# Editing a minibinder against an Aha1-like protein

The target is the Activator of Hsp90 ATPase homologue 1/2-like C-terminal domain-containing protein from Actinomycetes.

Target sequence, possibly a single domain: MEIGSISRTYDGRVALRFERSFPHPPEKVWRVLTDPQHLRAWFPADVEFALTPGATLEFRSTQEQTRRFGLPEGHTSMGSVLTVRPARILEYLWDTDVLHWELTPDGSGGCWLTLTHTTDDEEDALAHGAAWHAGFEVVEAQLEERPVDWSIWDRAAELSTHYQGSSG

Starting binder, the initial working design: VRRRLWEGITLRELAAEYVRTRPRTVIFAARDEDGTRPDYAVRVPDGTEYLLSGRQLVALEFVSAALEARQ

All structures and outcomes here are computed predictions, not measurements.

## V58→L

Binder V58, in helix 2, rests against target P44 and W94. How does the longer leucine fare?

Prediction: The mutant underperforms the working design in silico and is dropped. No reliable pose emerges, so crowding by the extra carbon is only a possible explanation.

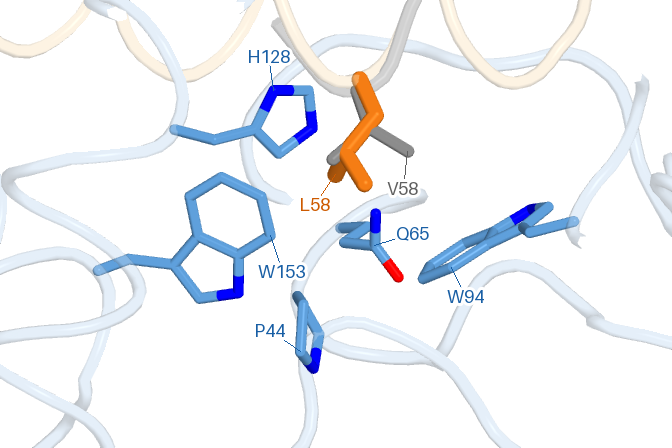
V58→L, with the old side chain gray, the new one orange, and target residues including P44 and W94 blue. The close-ups each come from a single predicted structure, whose polar contacts are dashed; some don't hold up in repeat predictions, and the text doesn't count them.

## E61→R

Binder E61, in helix 2, hydrogen-bonds to target Q65 and lies against F69 and W153. What does reversing its charge do?

Prediction: Arginine is predicted to diminish binding greatly, so E61 stays. The binder cannot be placed with confidence; a longer, positive side chain may fail to reproduce glutamate's hydrogen bond.

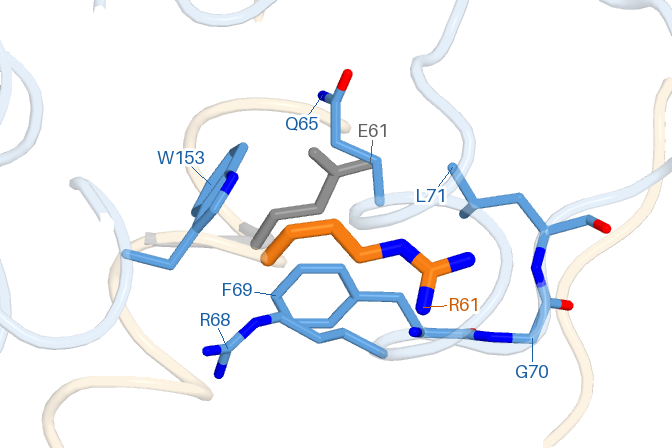
E61→R, overlaid on the earlier design's pose, with target Q65, R68, F69 and W153.

## A65→G

Binder A65, in helix 2, only grazes target W153 and A157. Does removing its methyl group matter?

Prediction: The mutant is far inferior by the score and is discarded. Its pose is uncertain. Such light contacts hardly explain the loss, but glycine's flexibility may destabilize the helix.

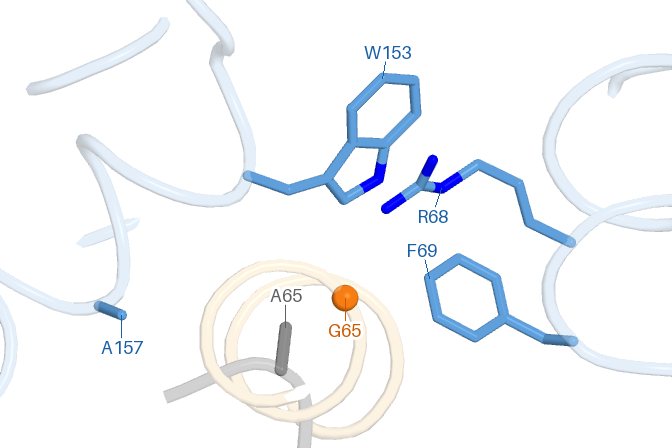
A65→G near target F69, W153 and A157.

## E61→W

Binder E61 touches the aromatic target residues F69 and W153 while bonding to Q65. How does an aromatic replacement compare?

Prediction: Tryptophan underperforms severely in silico, and E61 again stays. There is no dependable pose. Together with arginine's result, this suggests that the site needs a smaller side chain able to accept a hydrogen bond.

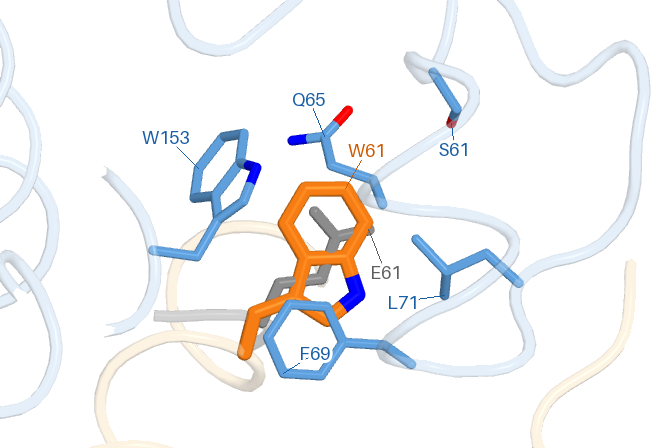
E61→W among target Q65, F69, L71 and W153.

## G54→T

Binder G54, at the start of helix 2, brushes target S77. What happens when it gains a side chain?

Prediction: Threonine is predicted to diminish binding sharply and is rejected. The pose is unresolved, but the position may lack room for a branched side chain or need a backbone shape that favors glycine.

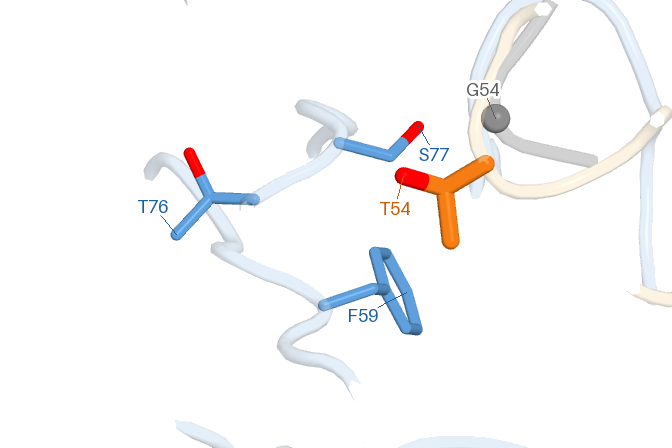
G54→T beside target F59, T76 and S77.

## V58→A

What follows if binder V58, which contacts target P44 and W94, shrinks to alanine?

Prediction: The mutant is about level by the score, and V58 remains. Alanine merely skims target H75. Binder I27 gains contact with target P72, and binder G54 and L57 with target H75, while binder W6 loses target D121 and binder E61 loses target W153. These shifts may cancel out; position 58 seems to tolerate shrinking better than growing.

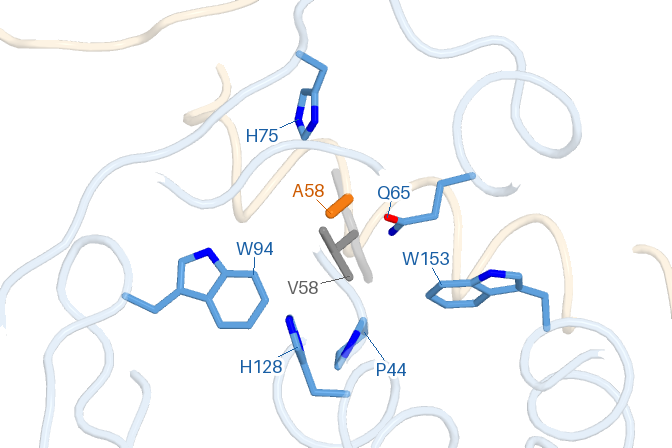
V58→A with target P44, H75 and W94.

## R55→P

Binder R55, early in helix 2, leans on target W94 and D97 and forms salt bridges with D97 and D124. How does proline compare?

Prediction: Proline is predicted to boost binding greatly and enters the working design. It still touches target W94 and D97, and its backbone hydrogen-bonds to target H128. The backbones of binder L11 and R12 now bond to target E123, and binder P38 meets target M78, though binder S53 loses its bond to target D95. Proline often suits a helix's first turn, and its compact ring may let the binder settle closer, outweighing the lost salt bridges.

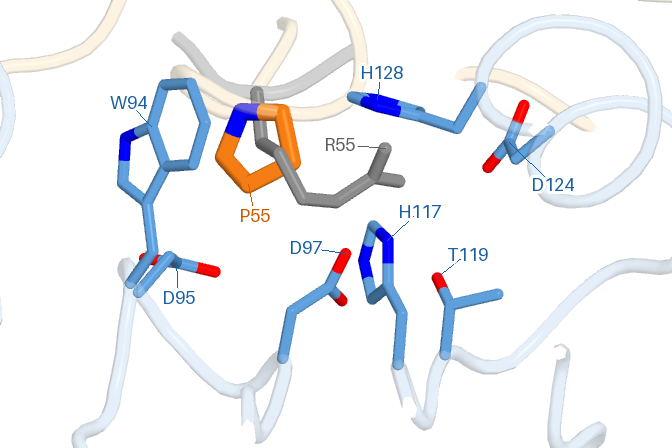
R55→P among target W94, D97, D124 and H128.

## R37→H

Binder R37, in a loop, forms a salt bridge with target D95. What does the mostly neutral histidine do there?

Prediction: Computed binding hardly changes, so R37 stays. Histidine touches and hydrogen-bonds to target D95, which may substitute for the salt bridge. Binder R31 and D39 reach target T76 and S77 respectively, while binder P38 leaves target M78.

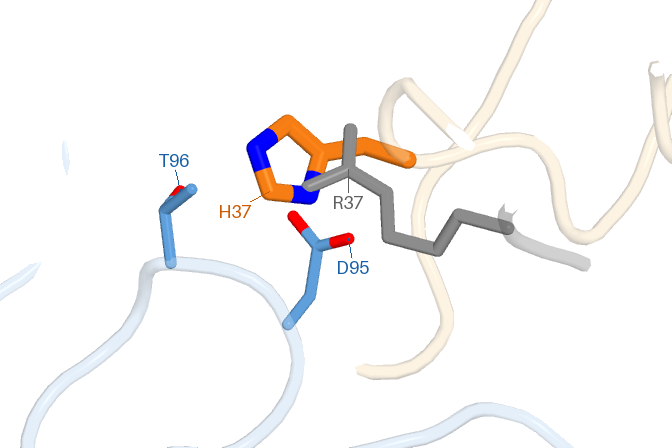
R37→H, with the old binder overlaid on the new pose, beside target D95 and T96.

## D39→L

Binder D39, in strand 3, makes a backbone hydrogen bond to target H75 and sits near target D95. What is the effect of leucine?

Prediction: This mutant is superior by the score and becomes the working design. The backbone bond persists, binder W6 gains contact with target D124, and the backbone of binder G54 bonds to target D95. The likely benefit is relief of repulsion between the two aspartates, since leucine adds no packing of its own.

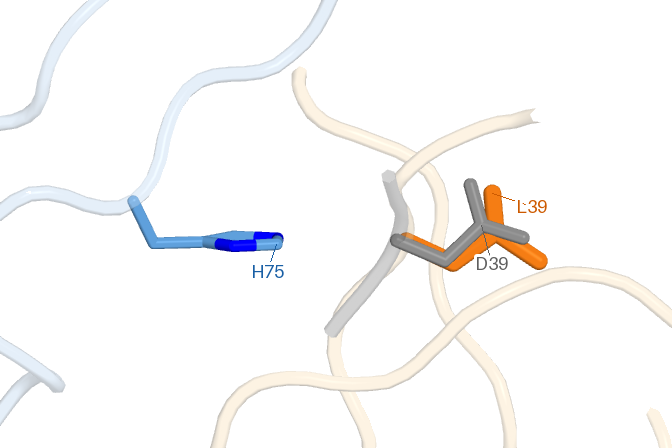
D39→L next to target H75.

## L11→E

Binder L11, in helix 1, lies against target E123 and bonds to it through the backbone. How does glutamate fare?

Prediction: It roughly matches the working design in silico and is not adopted. The backbone bond survives, perhaps explaining the tolerance, although the new charge sits near the likewise negative target D124. Binder A29 loses contact with target P72, and binder G54 its bond to target D95.

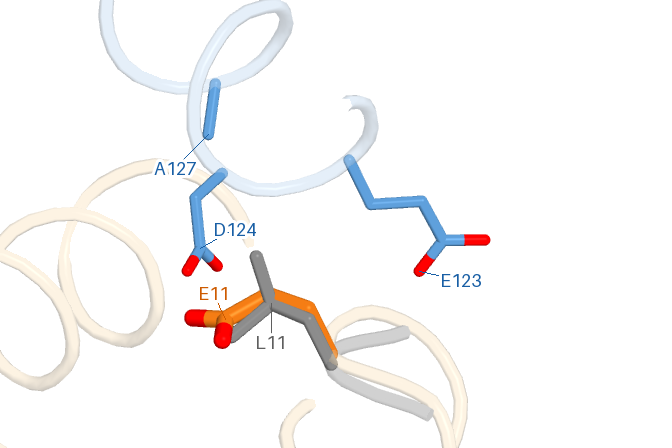
L11→E near target E123, D124 and A127.

## F62→M

Binder F62, in helix 2, nestles among target P44, A131, I152, W153 and A156. What does flexible methionine change?

Prediction: By the score, very little, and F62 stays. Methionine trades target P44 and I152 for A127, while binder Y40 bonds to target S61 and binder E61 presses against target Q65. One long hydrophobic side chain apparently stands in for another.

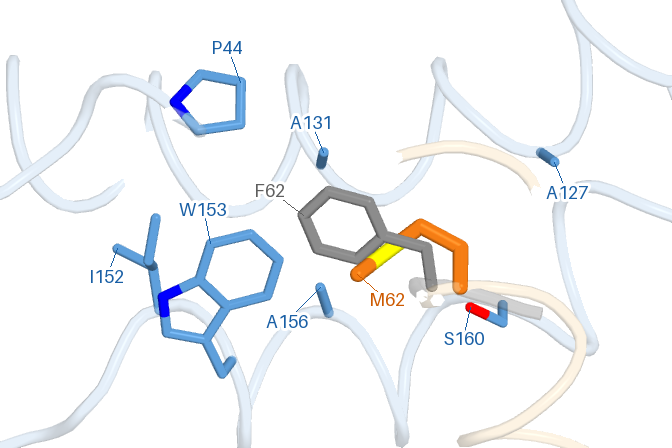
F62→M among target A127, A131, W153 and A156.

## P55→I

Binder P55 touches target W94, D95 and D97, with a backbone bond to H128. How does isoleucine compare?

Prediction: The two perform about equally in silico, so proline is retained. Isoleucine contacts target W94, D97, H117 and H128, and its backbone bonds to D95. Binder W6 reaches target E123, and binder Y40 bonds to the backbone of target H75. Modest size and nonpolar character may matter more than proline's ring.

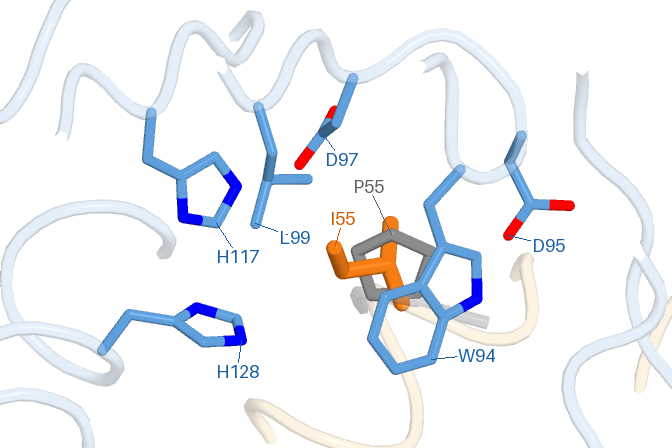
P55→I with target W94, D97, H117 and H128.

## R12→Y

Binder R12, in helix 1, hydrogen-bonds to target E123 through its backbone. What does tyrosine do here?

Prediction: Expected binding is essentially unchanged, and R12 remains. Tyrosine rests against target E123 without the backbone bond, possibly an even exchange.

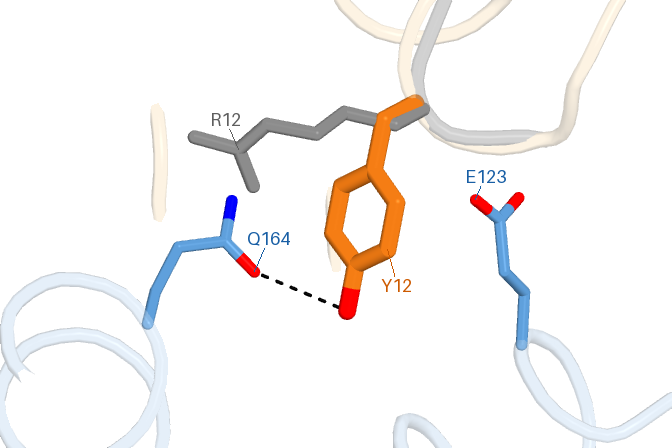
R12→Y near target E123 and Q164.

## R12→S

What if binder R12, with its backbone bond to target E123, becomes a small serine?

Prediction: The mutant roughly ties by the score and is set aside. Serine bonds to target E123 through both backbone and side chain. Binder L11 also meets target D124, and binder Y40 bonds to target S61. Side-chain identity seems to matter little at position 12.

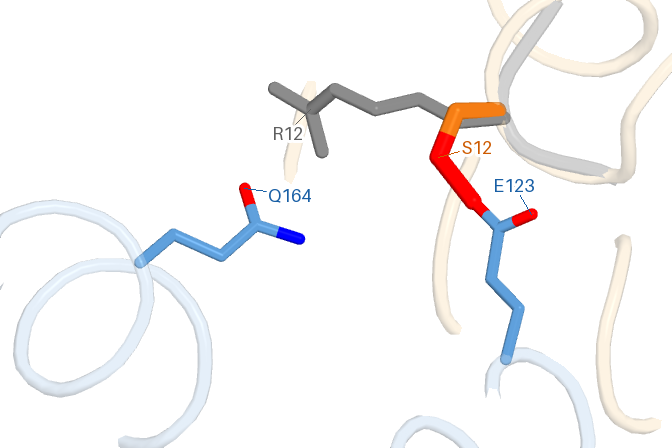
R12→S near target E123 and Q164.

## P55→F

Binder P55 sits against target W94, D95 and D97 and bonds to H128. How does phenylalanine fare in its place?

Prediction: It is far inferior by the score, and proline stays. Phenylalanine has the same target partners as isoleucine did: W94, D97, H117 and H128, plus a backbone bond to D95. Contacts alone therefore do not explain the loss; the rigid aromatic ring may be too bulky.

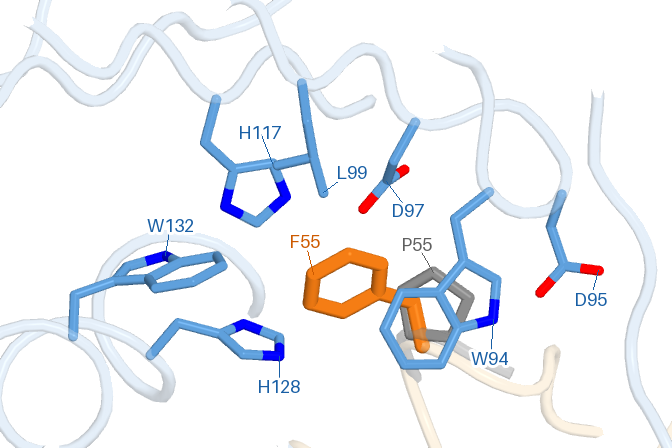
P55→F among target W94, D97, H117 and H128.

## P38→I

Binder P38, in strand 3, contacts target M78. What comes of swapping it for isoleucine?

Prediction: Performance in silico holds steady, and the edit is not carried forward. Isoleucine touches both target M78 and H75, a gain perhaps offset by binder G54 losing its bond to target D95.

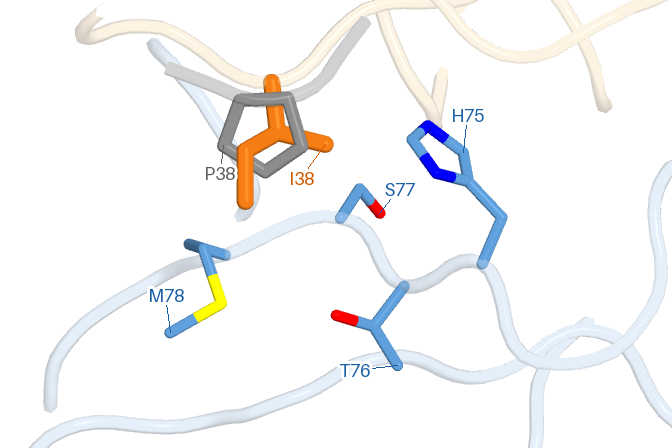
P38→I beside target H75 and M78.

## F62→V

Binder F62 spans target P44, A131, I152, W153 and A156. What happens with the much smaller valine?

Prediction: The mutant outperforms the working design in silico and replaces it. Valine touches target A127, W153 and A156. Binder Y40 and Q56 gain hydrogen bonds to target S61 and D124 respectively, and binder V58 reaches target W153. Since methionine brought no gain, valine's shortness may be what lets helix 2 seat better.

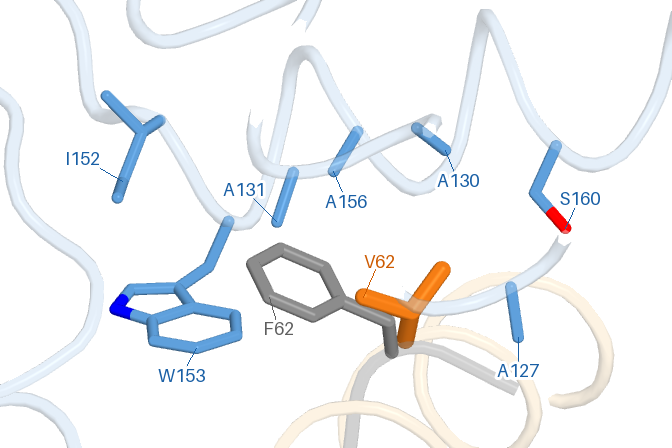
F62→V with target A127, W153 and A156.

## The overall design and the target's preferences

The best design combines R55→P, D39→L and F62→V, and is far superior to the start by the score.

Final sequence: VRRRLWEGITLRELAAEYVRTRPRTVIFAARDEDGTRPLYAVRVPDGTEYLLSGPQLVALEVVSAALEARQ

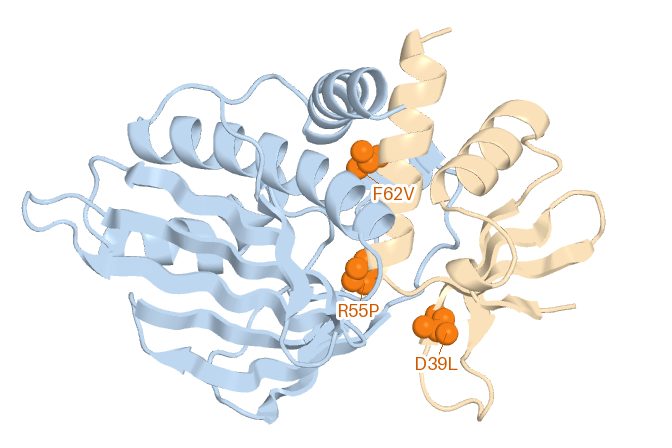
The final complex, with the target pale blue, the binder pale orange, and side chains that differ from the start as orange spheres.

The predictions favor an interface built around binder helix 2, with compact nonpolar side chains: proline or isoleucine at 55 against target W94 and D97, valine at 58 against target P44 and W94 (alanine is tolerated), and valine at 62 against target A127, W153 and A156. They also favor keeping binder G54, A65 and E61, the last bonded to target Q65.

Around this core, binder I27, A29 and Y40 cover the target loop containing L71, P72 and H75. Binder positions 11, 12 and 39 supply backbone hydrogen bonds. The first two accept varied side chains, whereas 39, near target D95, does better with neutral leucine than with aspartate.

The predictions argue against arginine or phenylalanine at binder position 55, threonine at 54, leucine at 58, arginine or tryptophan at 61, and glycine at 65. Along this helix, they generally favor close fit over added bulk.